Review of a minibinder against the Fe-S cluster biogenesis protein NfuA

The target was NfuA from Actinomycetes, possibly a single domain of it.

Target sequence: MTEDDIELGAEVQRTLDSRIRPLLNVDAGDIEITSVRDGLVELELLGSCRRCLLKLGCQAEMVLPTLRSRFAARGATFSIRGVPDHVGGSPDGAS

Starting binder: SFFKRRYEGFSKEAKKVIDESLKKAEGEKDPKKVLKIIMKVLKNYKGSDSHEVLYNAYFMIMAN

Folding the sequences together gives this model.
Amino acid sequence: MTEDDIELGAEVQRTLDSRIRPLLNVDAGDIEITSVRDGLVELELLGSCRRCLLKLGCQAEMVLPTLRSRFAARGATFSIRGVPDHVGGSPDGAS
Amino acid sequence: SFFKRRYEGFSKEAKKVIDESLKKAEGEKDPKKVLKIIMKVLKNYKGSDSHEVLYNAYFMIMAN
């Protein structure tokens, strides 16, 4: 919505492309940003990740802490569609 | 960090894969090269948790 949301989305996308997507692609999986609004970044896991609930949980448990830690100072929050918010630990730094 | 805590919960064999991967990938910043290093170390690992081991090693290496 805002200029801050546009910039946050771009920074998150760069982090996805450089650090997260190469790993997920090993499993023929991927991830995309579905929404950035008021510092809330919504994501969706794609590919074989959607077809395997165990892998979906495993990937979410690794991806969410990485994003939350990296963008904590920006006040950003992250969720993955279809994944409970507690996955990957508490948003306030359970990592 | 989150990944250091998860490391402590892995089996001895899984920890050895992570430790070797960290040593072999020291200083490496290219995700594709890091993944190749980890997958080579994982080649003979028989545990059902190989994806968790791969992901944990990867993020521990890339934490810089």
């Amino acid at each position: 919505m805002t200029e801050d949301d546009i910039e946050l989305g771009a920074e998150v996308q760069r982090t996805l492309d450089s650090r997260i997507r190469p790993l997920l692609n090993v499993d023929a999986g991927d991830i995309e940003i579905t929404s950035v609004r008021d510092g809330l970044v919504e994501l969706e896991l794609l590919g074989s990740c959607r077809r395997c609930l165990l892998k979906l949980g495993c990937q979410a448990e690794m991806v969410l802490p990485t994003l939350r830690s990296r963008f904590a100072a920006r006040g950003a929050t992250f969720s993955i569609r279809g994944v409970p918010d507690h996955v990957g630990g508490s948003p306030d730094g359970a990592s | 960090s989150f990944f250091k805590r998860r490391y402590e919960g892995f089996s001895k064999e899984a920890k050895k894969v992570i430790d070797e991967s960290l040593k072999k990938a020291e200083g490496e910043k290219d995700p594709k090269k890091v993944l190749k290093i980890i997958m080579k170390v994982l080649k003979n690992y028989k545990g059902s948790d190989s994806h968790e081991v791969l992901y944990n090693a990867y993020f521990m290496i890339m934490a810089n």

Nothing here was measured: every structure and outcome was a computed prediction.

(1) Consider the binder changes Arg5 to Lys, Arg6 to Asn, Pro31 to Ile and Phe59 to Asp, which were predicted to worsen binding relative to the reference (the best design so far, here the starting binder). No reliable complex emerged. Arg6 had formed a salt bridge with target Glu61, and Phe59 had rested against target Leu23, Met62 and Thr66. Losing that bridge and putting a charge on a largely nonpolar patch were both plausible costs.

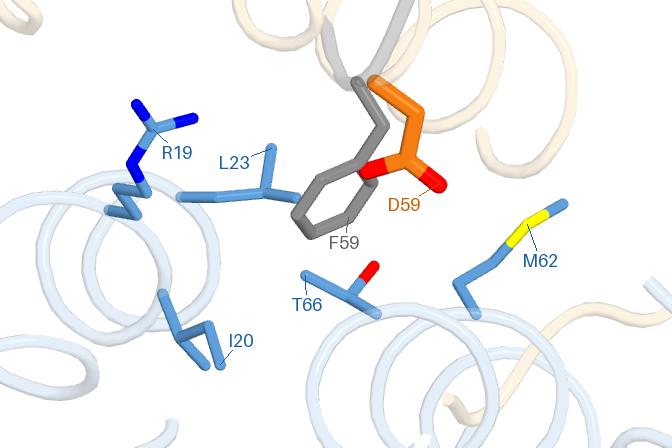
Phe59 to Asp overlaid on the earlier pose near target Leu23, Met62 and Thr66, with the old side chain gray, the new one orange and target residues blue. Throughout, dashed lines are the polar contacts of just the one model drawn; the discussion ignores those that don't recur across predictions.

(2) Next came Phe2 to Leu, Leu35 to Ala and Phe59 to Leu, and the result was a looser predicted binder than the reference, with no dependable pose. Phe2, in the first helix, had lain against target Glu61, Pro65 and Gly88, and Leu35, in the third, against target Pro22 and Leu23. All three changes shrank hydrophobic side chains, perhaps leaving gaps.

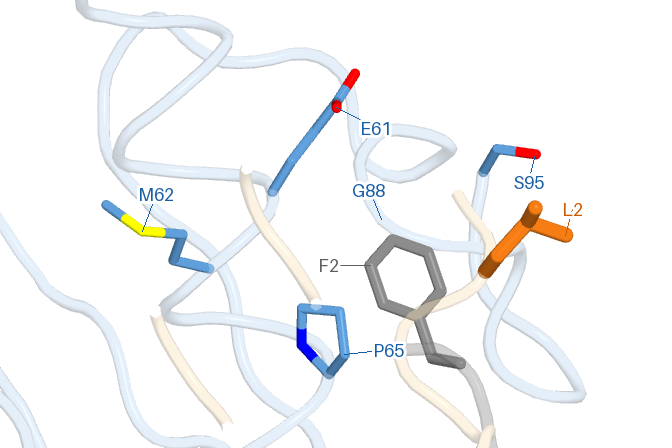
Phe2 to Leu, with target Glu61, Met62, Pro65 and Gly88.

(3) My read on Leu35 to Phe, Glu52 to Leu and Leu54 to Asp was a predicted loss in affinity. The binder could not be placed with confidence. Both original leucines had touched target Leu23, and Glu52 had met target Cys58. A larger ring and a carboxylate may have fitted poorly around that target leucine.

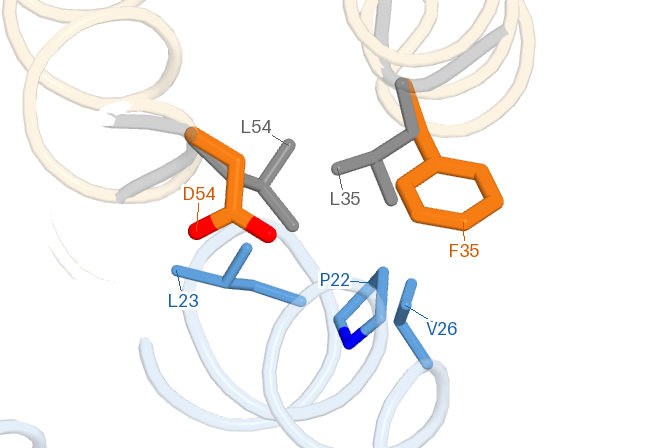
Leu35 to Phe and Leu54 to Asp overlaid on the earlier pose, with target Pro22, Leu23 and Val26.

(4) The variant with Ser1 to Ala and Tyr55 to Phe bound worse in the prediction, and its pose was uncertain. Ser1 had only grazed the target. Tyr55, in the fourth helix, had contacted target Leu23, Cys58, Gln59 and Met62, and hydrogen-bonded to target Asp27 and Gln59. Phenylalanine kept the bulk without the hydroxyl, possibly leaving those polar partners unsatisfied.

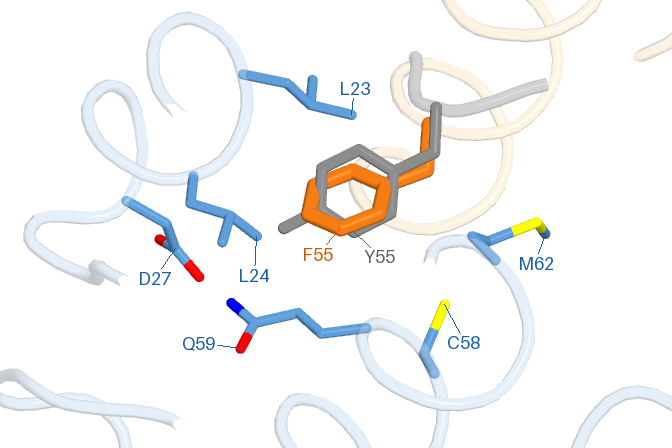
Tyr55 to Phe, with target Leu23, Asp27, Gln59 and Met62.

(5) Predicted affinity after His51 to Asn and Asn56 to Ser was reduced, with no trustworthy complex. His51 had hydrogen-bonded to target Asp27 and leaned on target Lys55, whereas Asn56 had only brushed target Met62. A short, neutral asparagine may have been a poorer partner for the aspartate.

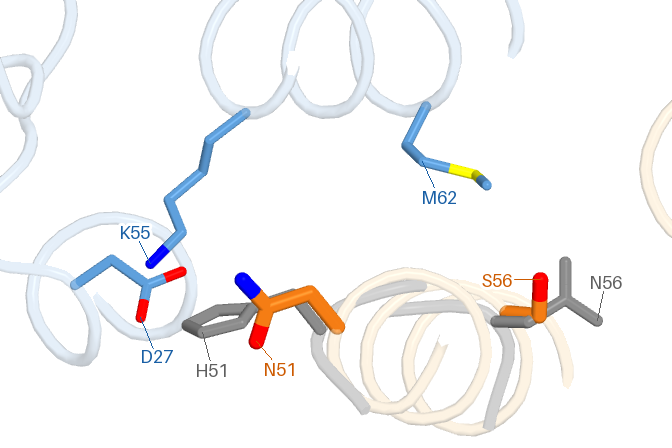
His51 to Asn and Asn56 to Ser, with target Asp27, Lys55 and Met62.

(6) The mutant with Arg5 to Tyr, Leu35 to Gly, Leu54 to Ala and Tyr58 to Glu was expected to bind less avidly than the reference. It found no convincing pose. Tyr58 had hydrogen-bonded to the backbone of target Arg19 and covered that residue and target Leu23. The set stripped three hydrophobic neighbours from target Leu23, and glycine could also have weakened the third helix.

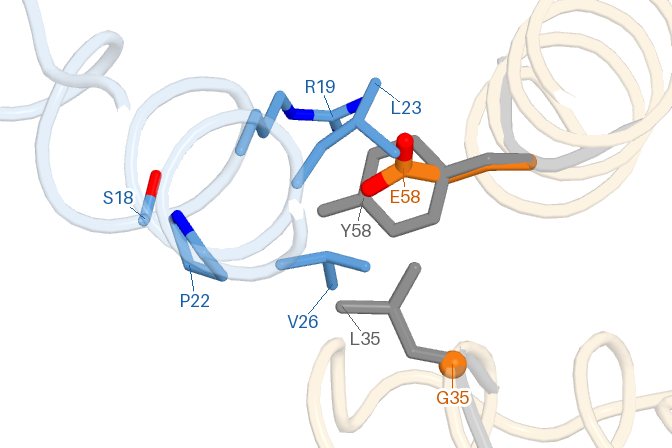
Tyr58 to Glu and Leu35 to Gly overlaid on the earlier pose, with target Arg19, Pro22 and Leu23.

(7) Consider Phe2 to Asn, Arg5 to Thr and Tyr58 to Leu, which tended to worsen modelled binding and left the pose unresolved. Arg5 had scarcely reached target Ala94, so the two lost rings were likelier causes. Leucine also lacked a hydroxyl to offer the backbone of target Arg19. The starting binder remained the reference.

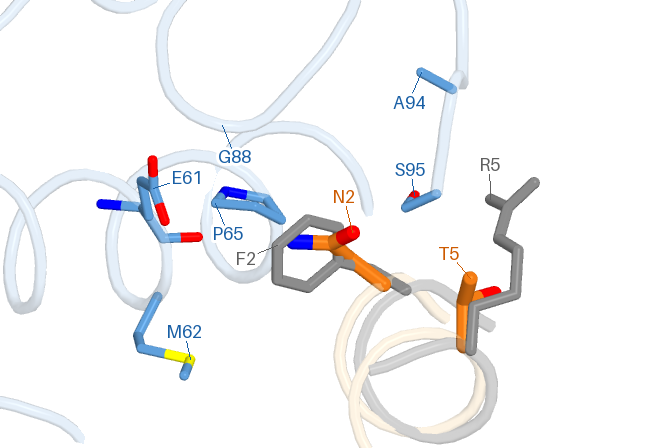
Phe2 to Asn and Arg5 to Thr overlaid on the earlier pose, with target Glu61, Pro65 and Ala94.

(8) With Met39 to Lys, His51 to Arg, Glu52 to Ser and Met62 to Phe, the candidate was predicted to be about as tight a binder as the reference. Arg51 formed a salt bridge with target Asp27, and Phe62 kept the backbone hydrogen bond to target Arg19 while adding packing there. However, Leu54 lost target Leu23, and positions 52 and 55 lost target Cys58. Gains and losses may have cancelled, and nothing was carried forward.

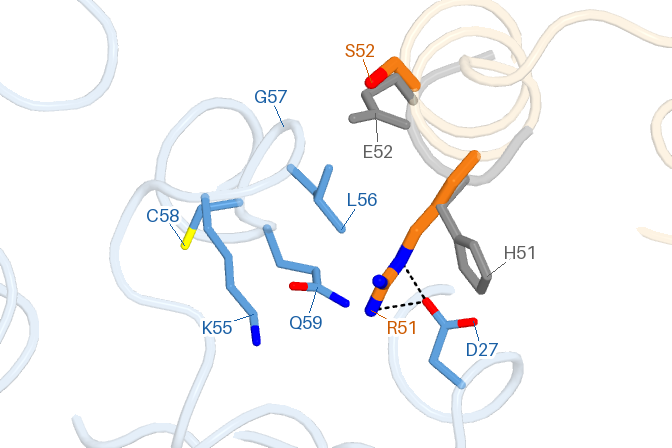
His51 to Arg and Glu52 to Ser, with target Asp27, Lys55 and Cys58.

(9) My read on Phe3 to Thr, His51 to Arg and Tyr55 to Ala was a large predicted gain in affinity. Thr3 still touched target Met62, and Arg51 bridged to target Asp27. Ala55 gave up the tyrosine's hydrogen bonds and nearly all its packing, and Phe2 lost target Glu61, so the contacts explained the gain poorly. Removing the ring may have let the helix settle while arginine satisfied the aspartate, but no change was isolated. This became the reference.

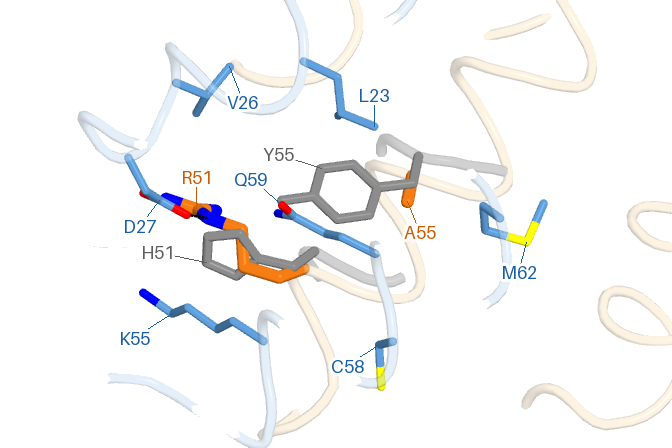
Tyr55 to Ala and His51 to Arg, with target Leu23, Asp27, Gln59 and Met62.

(10) The variant with Glu52 to Ser and Phe59 to Tyr was computed to bind better. Ser52 traded contact with target Cys58 for a hydrogen bond to target Glu61, perhaps also easing repulsion between acids. Tyr59 kept the phenylalanine's partners and added target Ile20. Arg51 shifted its packing from target Asp27 to Cys58 and Gln59, while Thr3 lost target Met62. Both changes entered the reference.

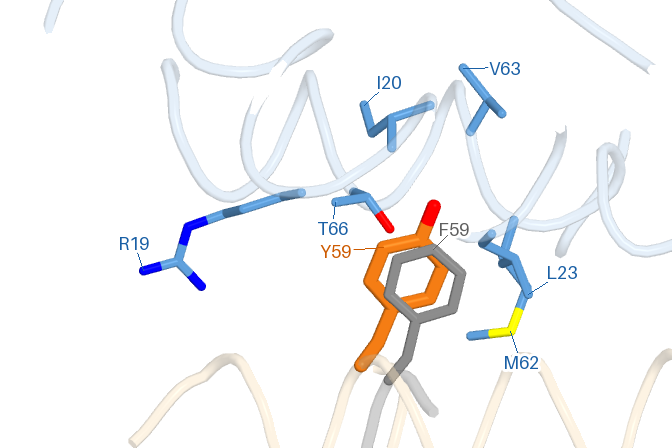
Phe59 to Tyr, with target Ile20, Leu23, Met62 and Thr66.

(11) Predicted affinity after Phe2 to Tyr, Ala55 to Asp, Tyr59 to Trp and Met62 to Asp was sharply reduced. Asp55 hydrogen-bonded to target Gln59, Asp62 formed a salt bridge with target Arg19, and Trp59 kept the same partners. Yet Tyr2 lost target Pro65 and Thr66, Met39 lost target Val26, and Arg51 lost its packing on target Cys58 and Gln59. The new polar bonds apparently did not repay the lost packing and the cost of drawing charges out of water.

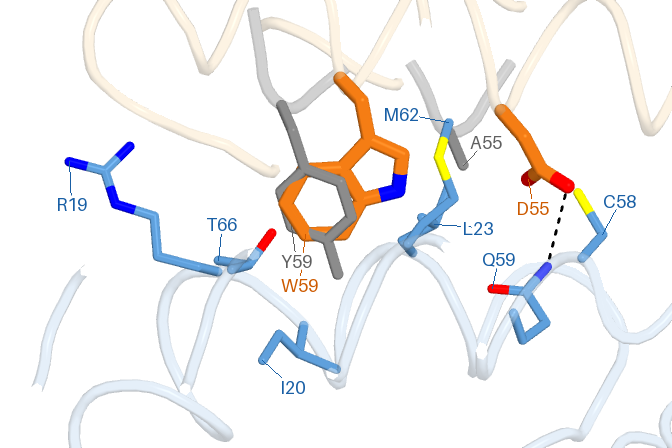
Tyr59 to Trp and Ala55 to Asp, with target Ile20, Leu23, Gln59 and Met62.

(12) The mutant with Phe2 to Gln and Arg51 to His was expected to bind far less avidly, and no credible complex formed. Phe2 had covered target Met62, Pro65 and Thr66, a surface probably ill suited to an amide. Histidine had served in the starting binder, but with Tyr55 gone it may have been inadequate as the partner for target Asp27.

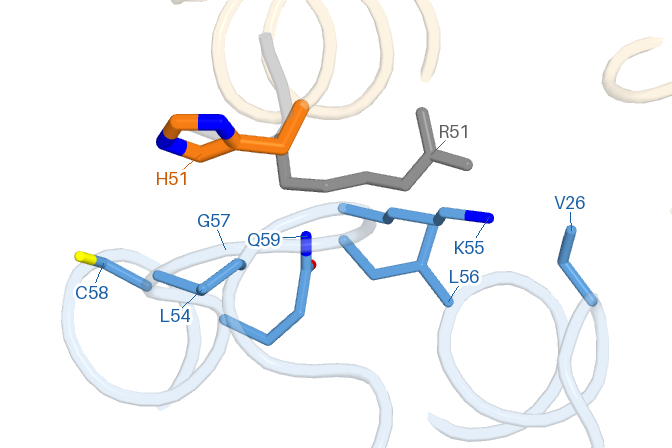
Arg51 to His, with target Gly57, Cys58 and Gln59.

(13) Consider Pro31 to Asn, Arg51 to Trp and Tyr58 to Leu, which greatly worsened predicted binding and gave no reliable pose. Pro31 had sat against target Pro22. Tryptophan could not pair ionically with target Asp27, and leucine again removed the tyrosine's hold on target Arg19. Any of these losses could have mattered.

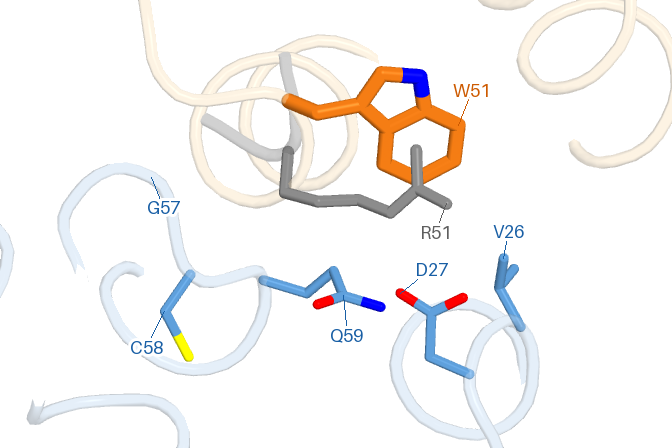
Arg51 to Trp overlaid on the earlier pose, with target Asp27, Cys58 and Gln59.

(14) Leu35 to Met, Ser52 to Ile and Ala55 to Ile produced a much looser predicted binder, whose placement was uncertain. Leu35 had fitted against target Pro22, Leu23 and Val26. Ile52 could not keep the serine's hydrogen bond to target Glu61, and a branched Ile55 may have crowded target Met62, which alanine already touched.

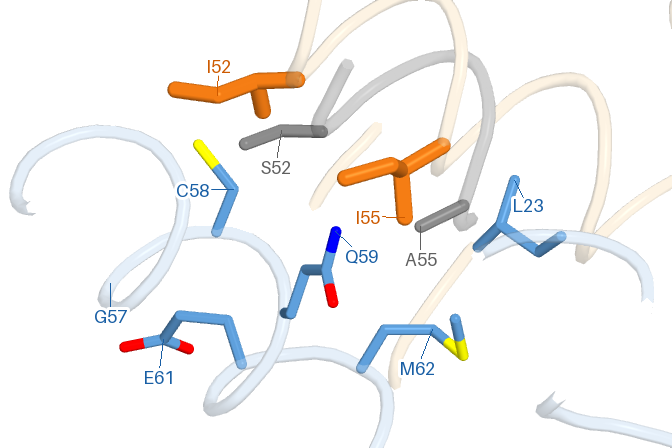
Ala55 to Ile and Ser52 to Ile, with target Gln59, Glu61 and Met62.

(15) My read on Lys4 to Arg, Glu13 to Ser, Asp30 to Ser and Val34 to Ile was a predicted gain in affinity. None of these positions touched the target steadily, before or after, though binder Met62 gained packing on target Arg19. The contacts left the gain largely unexplained; shedding two acids may have helped against an acidic target. All four changes joined the reference.

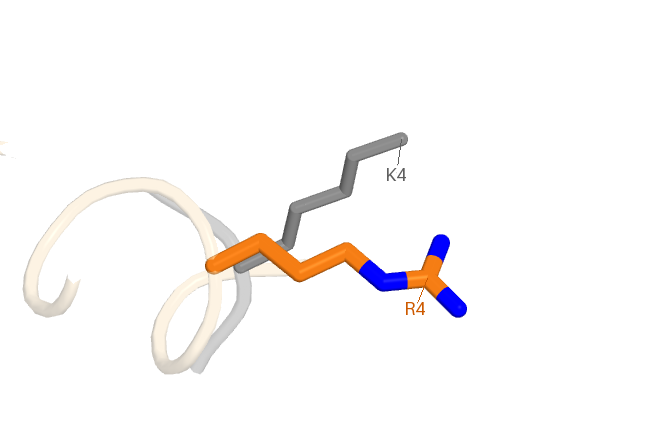
Lys4 to Arg, with no target residue near enough to be drawn.

(16) The variant with Arg6 to Trp, Arg51 to Gln, Tyr58 to Trp and Met62 to Glu bound far worse in the prediction, with no dependable pose. It removed the arginines that had bridged to target Glu61 and Asp27, a likely cost, and altered both residues holding target Arg19.

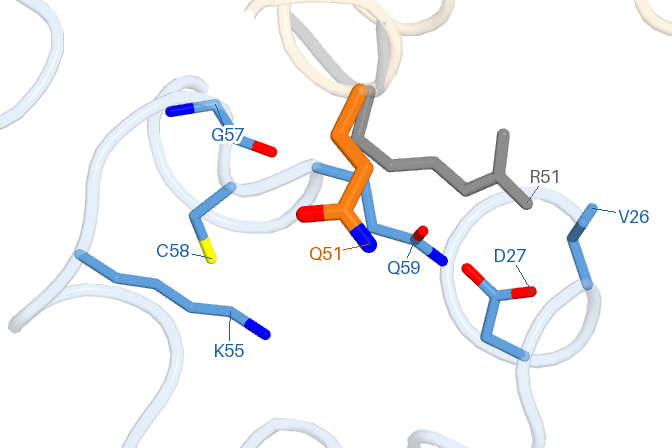
Arg51 to Gln overlaid on the earlier pose, with target Asp27, Cys58 and Gln59.

Candidate 15, which also carried the changes from candidates 9 and 10, was the best overall. It was predicted to bind far better than the starting binder, through a confidently modelled interface.

Final binder: SFTRRRYEGFSKSAKKVIDESLKKAEGEKSPKKILKIIMKVLKNYKGSDSRSVLANAYYMIMAN

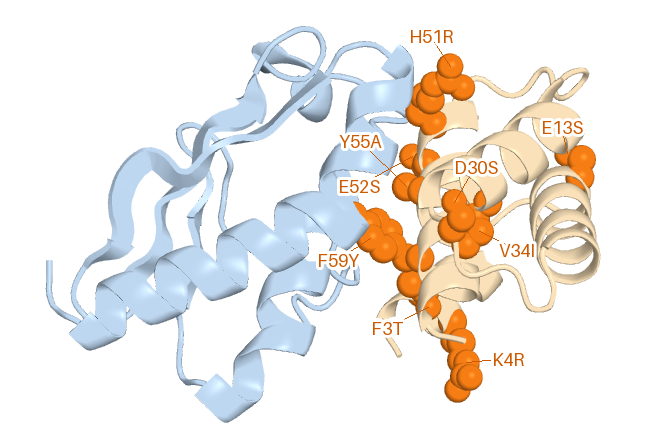
The final complex, with the target pale blue, the binder pale orange and side chains that differ from the start as orange spheres.

Changes always came in groups, so preferences at single positions remained inferences. The predictions favored hydrophobic cover for target Pro22, Leu23 and Val26, supplied by binder Pro31, Leu35, Met39 and Leu54. They favored aromatic side chains at three binder positions: Phe2 on target Met62, Pro65 and Thr66; Tyr58 on target Arg19 and Leu23; and Tyr59 on target Ile20, Leu23, Met62 and Thr66. Binder Tyr58 and Met62 also hydrogen-bonded to target Arg19.

For the target's acids, the predictions favored binder Arg51 opposite Asp27, and binder Arg6 and Ser52 opposite Glu61, with a small Ala55 close by. They disfavored sets that removed those arginines, replaced the rings at binder positions 2 and 58, put isoleucine at 52 and 55, or introduced acids at 54, 55, 58, 59 or 62.